Designing a minibinder against CsgC

The target is the curli assembly protein CsgC from Pseudomonas matsuisoli.

Target sequence: MWLFGAPVMAAEAPRLSVQRLDDGAAEVQVCFARDRSERRYELLVTHRDLNGNRSQSRQRGTVAADGEGCPVQTRIGLKLGATLDVRLRWWQGAEEQPAIEQRLEGQQST

Starting binder sequence: MKYLELDLADEIELIIPAGTSTILELKITTASGKTVEENDLPLEPGTYRITAKEDKDNDDILNFTIYKQ

In silico complex, binder last:
């Protein structure tokens, strides 16, 4: 397959990091490398605990052309038995890119 | 006095860089099936801390507070 015009498949994807912290929280971070295009993003975080409680948060924003940085930095409680699903939608200019997904569980299996 | 700490909402810290803004949407559904929704919240640059507490009259309901440092 040949690519003409906008070979954006090599565009630098943002880095999605979802890590458990020592205090029983999780940290969610989204970082964009410098790129000539404006990027937009939409981060959906879904938390479910062992009791059946659920929460969803959605954060939306932009990264300017030639900009870089980490527009998302969030800490969230993650107790035993809970799960955290993180889905990042992002755009380079007007083109939506493949979503990036990550899941973190509050309890490790044996 | 006891406070129930929730896995999600015990402490949420947001850092919004200068020159950007974020729209936050929050939806919480309790195990009993109650849903608490907050509409799109525009946040100016800054550091925010979001906490949630059980409602005093109904511990299936969460009230949240946004604090800007």
């Amino acid at each position: 397959m040949w690519l003409f015009g906008a070979p954006v498949m090599a565009a630098e994807a943002p880095r999605l990091s979802v890590q458990r912290l020592d205090d029983g929280a999780a940290e969610v971070q989204v970082c964009f490398a410098r790129d000539r295009s404006e990027r937009r993003y939409e981060l959906l975080v879904t938390h479910r605990d062992l009791n059946g409680n659920r929460s969803q948060s959605r954060q939306r924003g932009t990264v300017a052309a030639d900009g870089e940085g980490c527009p998302v930095q969030t800490r969230i409680g993650l107790k035993l038995g809970a799960t955290l699903d993180v889905r990042l939608r992002w755009w380079q200019g007007a083109e939506e890119q493949p979503a990036i997904e990550q899941r973190l569980e509050g309890q490790q299996s044996t | 006095m006891k406070y129930l700490e929730l896995d999600l909402a015990d402490e949420i810290e947001l850092i919004i860089p200068a020159g950007t803004s974020t729209i936050l949407e929050l939806k919480i559904t309790t195990a009993s099936g109650k849903t608490v929704e907050e509409n799109d919240l525009p946040l100016e640059p800054g550091t925010y801390r979001i906490t949630a507490k059980e409602d005093k009259d109904n511990d299936d309901i969460l009230n949240f507070t946004i604090y800007k440092q």

All structures and binding effects described here are computed predictions, not measurements.

Problem: Binder L26, on strand 2, rests against target S57. Does L26→Q raise, lower or preserve predicted binding?

Solution: It raises it greatly, and this variant becomes the running best. Glutamine keeps the contact and hydrogen-bonds to target S55, S57 and the Q56 backbone. An amide probably suits this polar surface better than leucine's hydrocarbon.

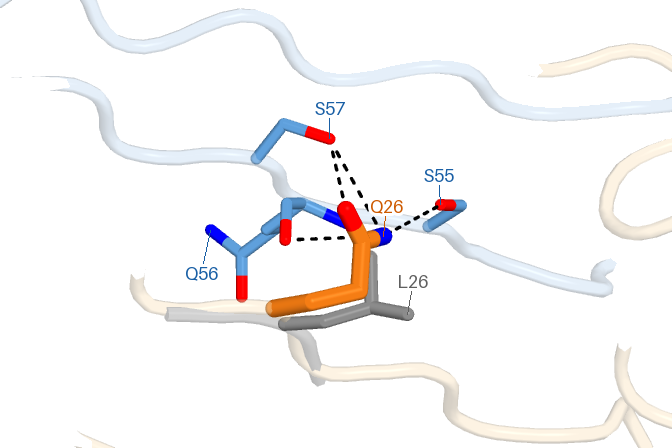
L26→Q beside target S55, Q56 and S57, with the old side chain gray, the new one orange and target residues blue. These views use one predicted model apiece and draw its polar contacts as dashes; the discussion ignores those that don't recur across predictions.

Problem: Binder I23 lies against target R60 and pairs with its backbone, while binder L24 grazes target R58 and Q59. How does I23→E + L24→K bind compared with the running best?

Solution: It is predicted to bind far more weakly and is dropped. No reliable pose emerges, so contacts cannot explain the loss, and neither substitution can be singled out.

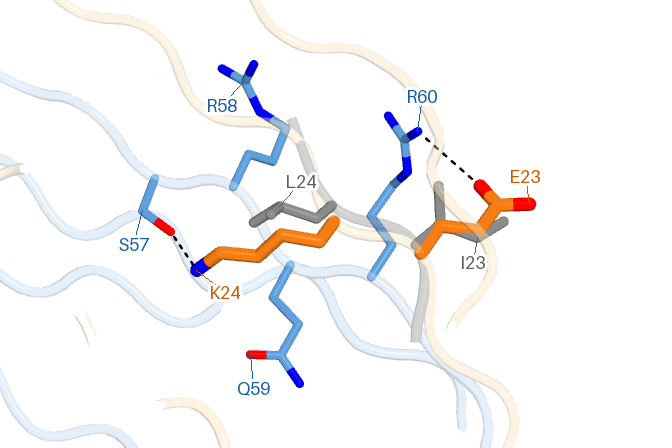
I23→E + L24→K beside target S57, R58, Q59 and R60.

Problem: Suppose L24→W enlarges the binder side chain that skims target R58 and Q59. Would this make a poorer binder?

Solution: Yes, the prediction is a poorer one, so leucine stays. Tryptophan reaches target S57 and Q59, but binder L6 and L8 lose contact with target N53 and H47, respectively. The bulky ring may shift how the binder sits.

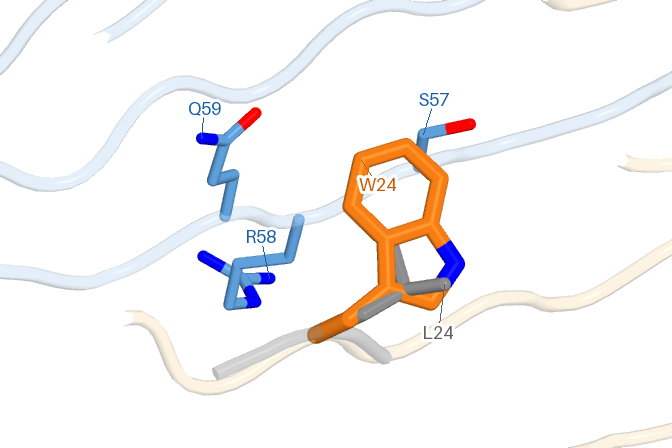
L24→W beside target S57, R58 and Q59.

Problem: Binder D10, on strand 1, has no consistent target contact. Would D10→F help or hurt the interaction?

Solution: It is predicted to help and is carried forward. The ring settles against target H47, N53 and S55, probably covering surface that aspartate left unused. Binder D7 trades its salt bridge and packing with target K79 for a backbone hydrogen bond, and binder L6 leaves target N53.

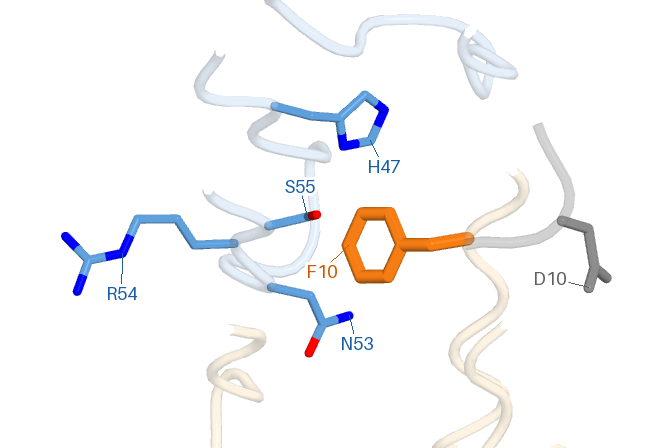
D10→F beside target H47, N53, R54 and S55, with the old binder overlaid on the new pose.

Problem: Binder L24 brushes target R58 and Q59, and binder loop residue A31 touches target G52 and makes a backbone hydrogen bond to N53. How does predicted affinity change with L24→W + A31→T?

Solution: Predicted affinity falls, and neither is kept. Threonine preserves alanine's contacts, while tryptophan again meets target S57 and Q59. Having hurt alone, tryptophan is the likelier cause, though threonine's own effect is unknown.

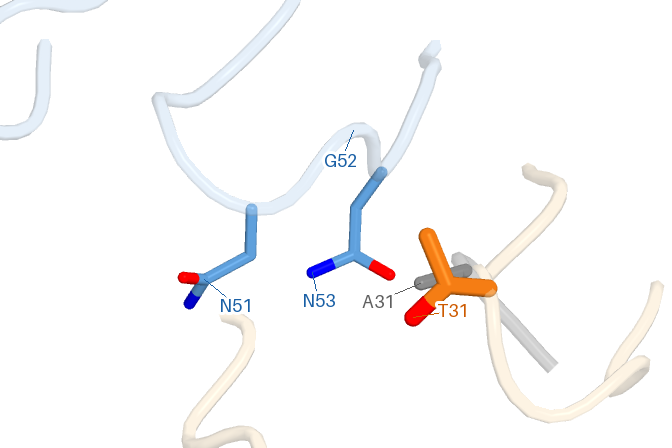
A31→T beside target N51, G52 and N53.

Problem: Binder T22, on strand 2, makes only glancing contact with target Y41, Q59 and R60. True or false: T22→K would outperform the running best.

Solution: False, it is predicted to underperform badly, so threonine stays. There is no dependable pose to interpret, although a long, positive side chain near target R60 may be unwelcome.

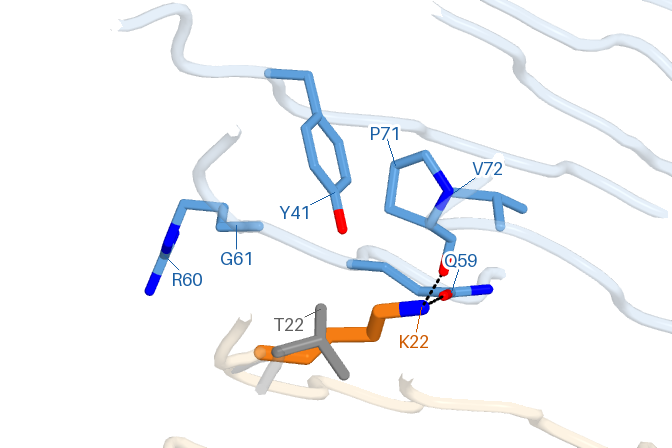
T22→K beside target Y41, Q59, R60, G61, P71 and V72.

Problem: Binder E25, on strand 2, pairs backbones with target R58 and forms a salt bridge with it. Does E25→D raise, lower or preserve predicted binding?

Solution: It raises it and joins the running best. Aspartate keeps those interactions and adds a salt bridge to target R60. The shorter side chain seems to place its charge where both arginines can share it.

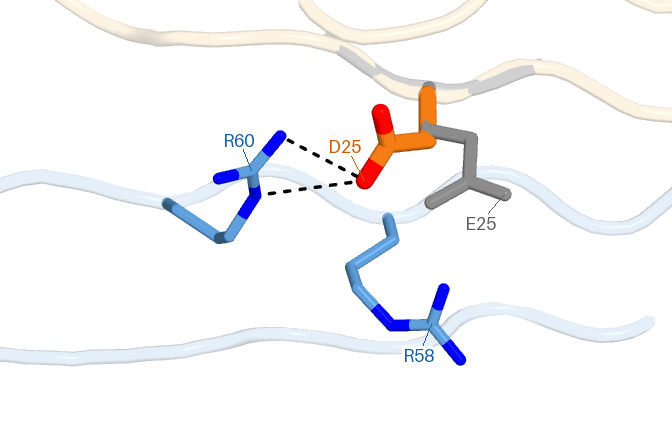
E25→D beside target R58 and R60.

Problem: Binder F10 covers target H47, N53, R54 and S55, while binder I15 lies against target Q73 and pairs with its backbone. How does F10→R + I15→N bind compared with the running best?

Solution: Modelled binding is far weaker, and the variant is discarded. No trustworthy pose is found. Making both hydrophobic side chains polar may remove useful packing, but their effects cannot be separated.

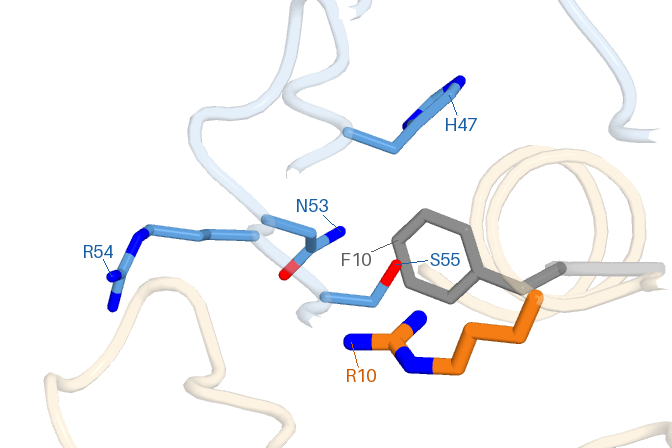
F10→R beside target H47, N53, R54 and S55.

Problem: Binder E13, on strand 1, has backbone pairing and a salt bridge with target R75. Would E13→R make a poorer binder?

Solution: Yes, a poorer one is predicted, so glutamate stays. The backbone pairing survives, but a positive charge now sits near target R75 and probably repels it.

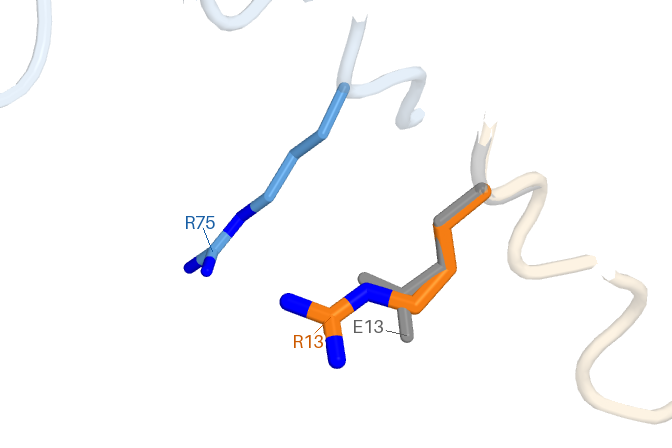
E13→R beside target R75.

Problem: Binder E11, on strand 1, pairs backbones with target G77. Would E11→D help or hurt?

Solution: Neither, really, according to the prediction, and the running best is unchanged. The pairing persists, which may explain why side-chain length matters little here. Binder L8 loses contact with target N53, and binder D25 its salt bridge to target R58, without evident cost.

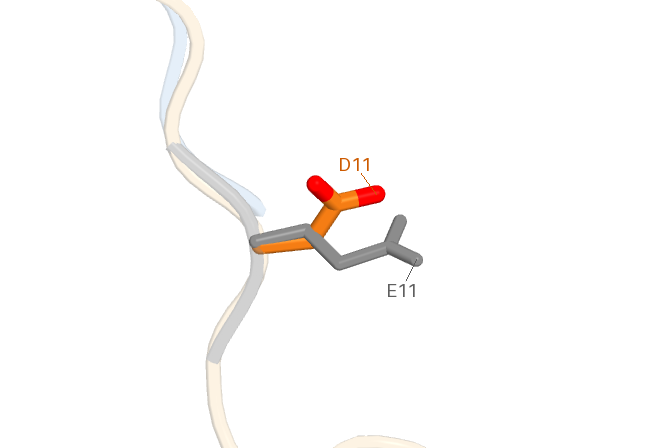
E11→D, with no target residue near enough to draw.

Problem: Binder I12, on strand 1, leans on target I76, and binder T30, on strand 2, scarcely reaches target G52 and N53. What happens to predicted affinity with I12→P + T30→V?

Solution: Predicted affinity falls, and the pair is dropped. Both positions keep their contacts, and binder A9 now touches target K79, but binder E11 loses its backbone bond to target G77. Proline, with its constrained ring and missing amide hydrogen, may distort the strand, though valine could also contribute.

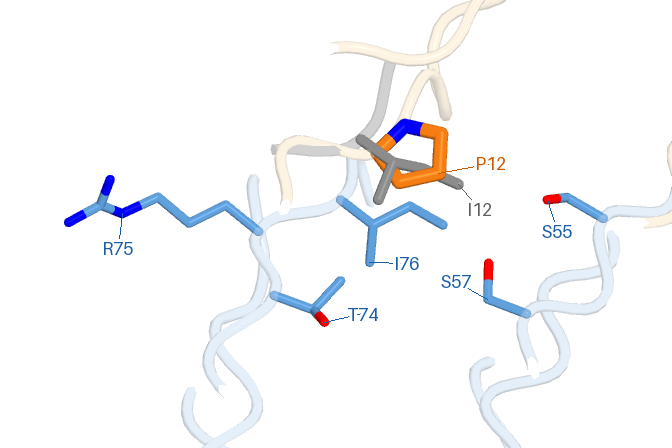
I12→P beside target S55, S57, T74, R75 and I76.

Problem: Binder D40 forms a salt bridge from a loop to target R60. True or false: D40→W would outperform the running best.

Solution: False, its computed binding is far worse, so aspartate stays. Tryptophan finds no lasting target contact, and binder L8 slips from target N53. Losing the charge pair is the likely cause, although the added bulk may matter too.

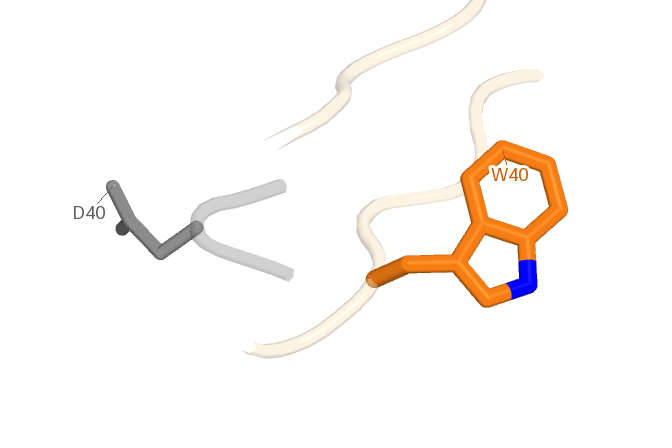
D40→W, with the old binder overlaid on the new pose and no target residue near enough to draw.

Problem: Binder I12 contacts target I76, and binder I28, on strand 2, contacts target S55. Does I12→M + I28→N raise, lower or preserve predicted binding?

Solution: It raises it, and both are carried forward. Methionine spans target S57 and I76, while asparagine hydrogen-bonds to target S55, a bond that binder Q26 gives up. Among other shifts, binder L8 and E13 gain backbone hydrogen bonds to target K79 and T74, respectively. Flexible packing and a polar partner for serine could both help, but neither substitution is tested alone.

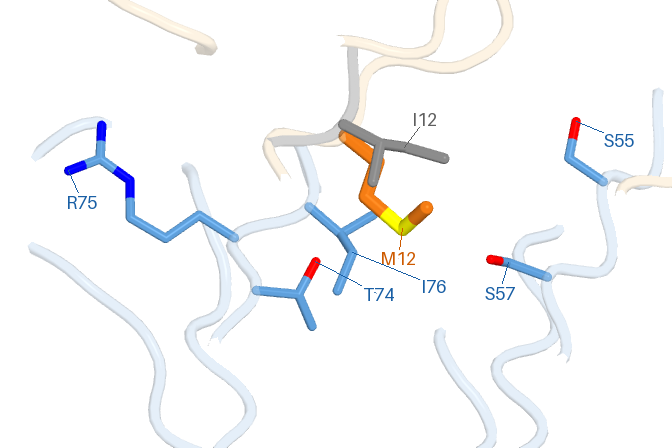
I12→M beside target S55, S57, T74, R75 and I76.

Problem: Binder T22 now rests on target Q59, while binder T30 still only grazes target G52 and N53. How does T22→K + T30→L bind compared with the running best?

Solution: It is predicted to bind more weakly and is set aside. Lysine hydrogen-bonds to target Q59 and the P71 backbone, and leucine remains peripheral. Binder M1 and L4 gain contacts with target R75 and G77, while binder T20 leaves target P71. These changes do not clearly explain the decline, though lysine's earlier result makes it a suspect.

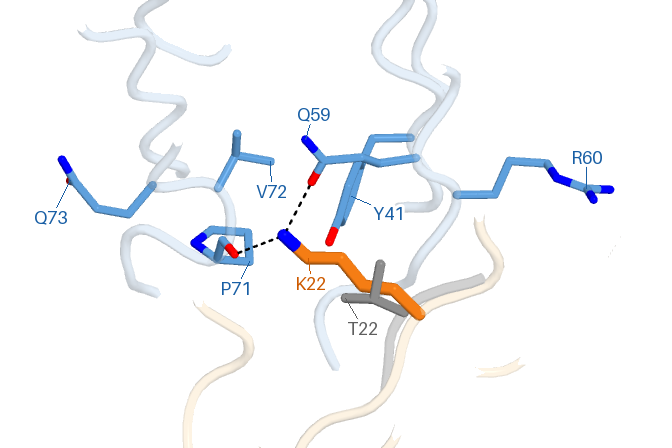
T22→K beside target Y41, Q59, R60, P71, V72 and Q73.

Problem: Binder A9, on strand 1, touches target N53. Suppose A9→V is present. Is the binder poorer?

Solution: No, it is predicted to be about as good, and alanine stays. Valine makes the same contact, so its extra bulk apparently adds little. Binder E54 loses both a hydrogen bond to target N53 and a like-charge encounter with target D49, changes that may cancel.

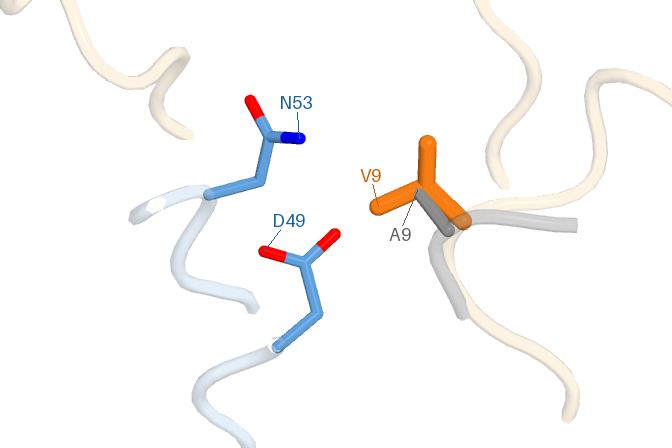
A9→V beside target D49 and N53.

Problem: Binder E13 makes backbone hydrogen bonds to target T74 and R75, plus a salt bridge with the latter. Would E13→I help or hurt?

Solution: Neither, as predicted binding holds about steady, and glutamate stays. Isoleucine keeps the backbone bonds without the salt bridge. This suggests that the bridge is dispensable and that arginine hurt here mainly through repulsion.

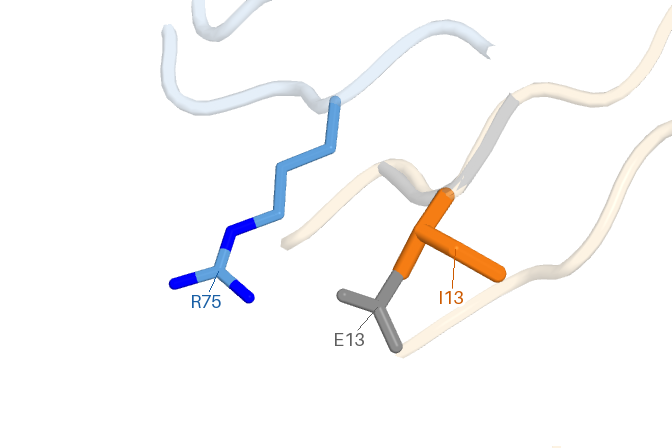
E13→I beside target R75.

The best design overall carries D10→F + I12→M + E25→D + L26→Q + I28→N. It has a confidently modelled interface and is predicted to bind far better than the starting binder.

Final sequence: MKYLELDLAFEMELIIPAGTSTILDQKNTTASGKTVEENDLPLEPGTYRITAKEDKDNDDILNFTIYKQ

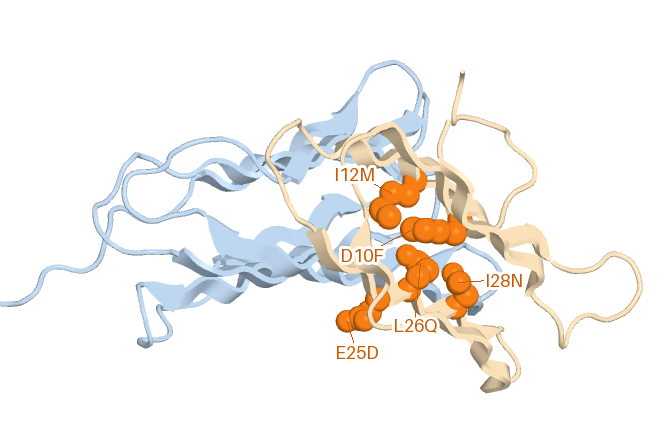
The final complex, with the target pale blue, the binder pale orange and side chains that differ from the start as orange spheres.

The predictions favor a binder that pairs backbones with CsgC along two strands. Binder positions 11, 13 and 15 meet target G77, R75 and Q73, while binder positions 23, 25, 27 and 29 meet target R60, R58, Q56 and R54.

On that frame, they favor an aromatic ring at binder position 10 against target H47 and S55, glutamine at 26 beside target S57, and aspartates at 25, facing target R58 and R60, and at 40, facing target R60. Methionine at binder position 12 and asparagine at 28 are favored as a pair. Binder positions 9, 11 and 13 tolerate valine, aspartate and isoleucine, respectively.

The predictions argue against positive charge at binder positions 13 and 22, and against tryptophan at 24 or 40. Proline at 12, charges at 23 and 24, and polar replacements at 10 and 15 also look unfavorable, though that evidence comes only from combined substitutions.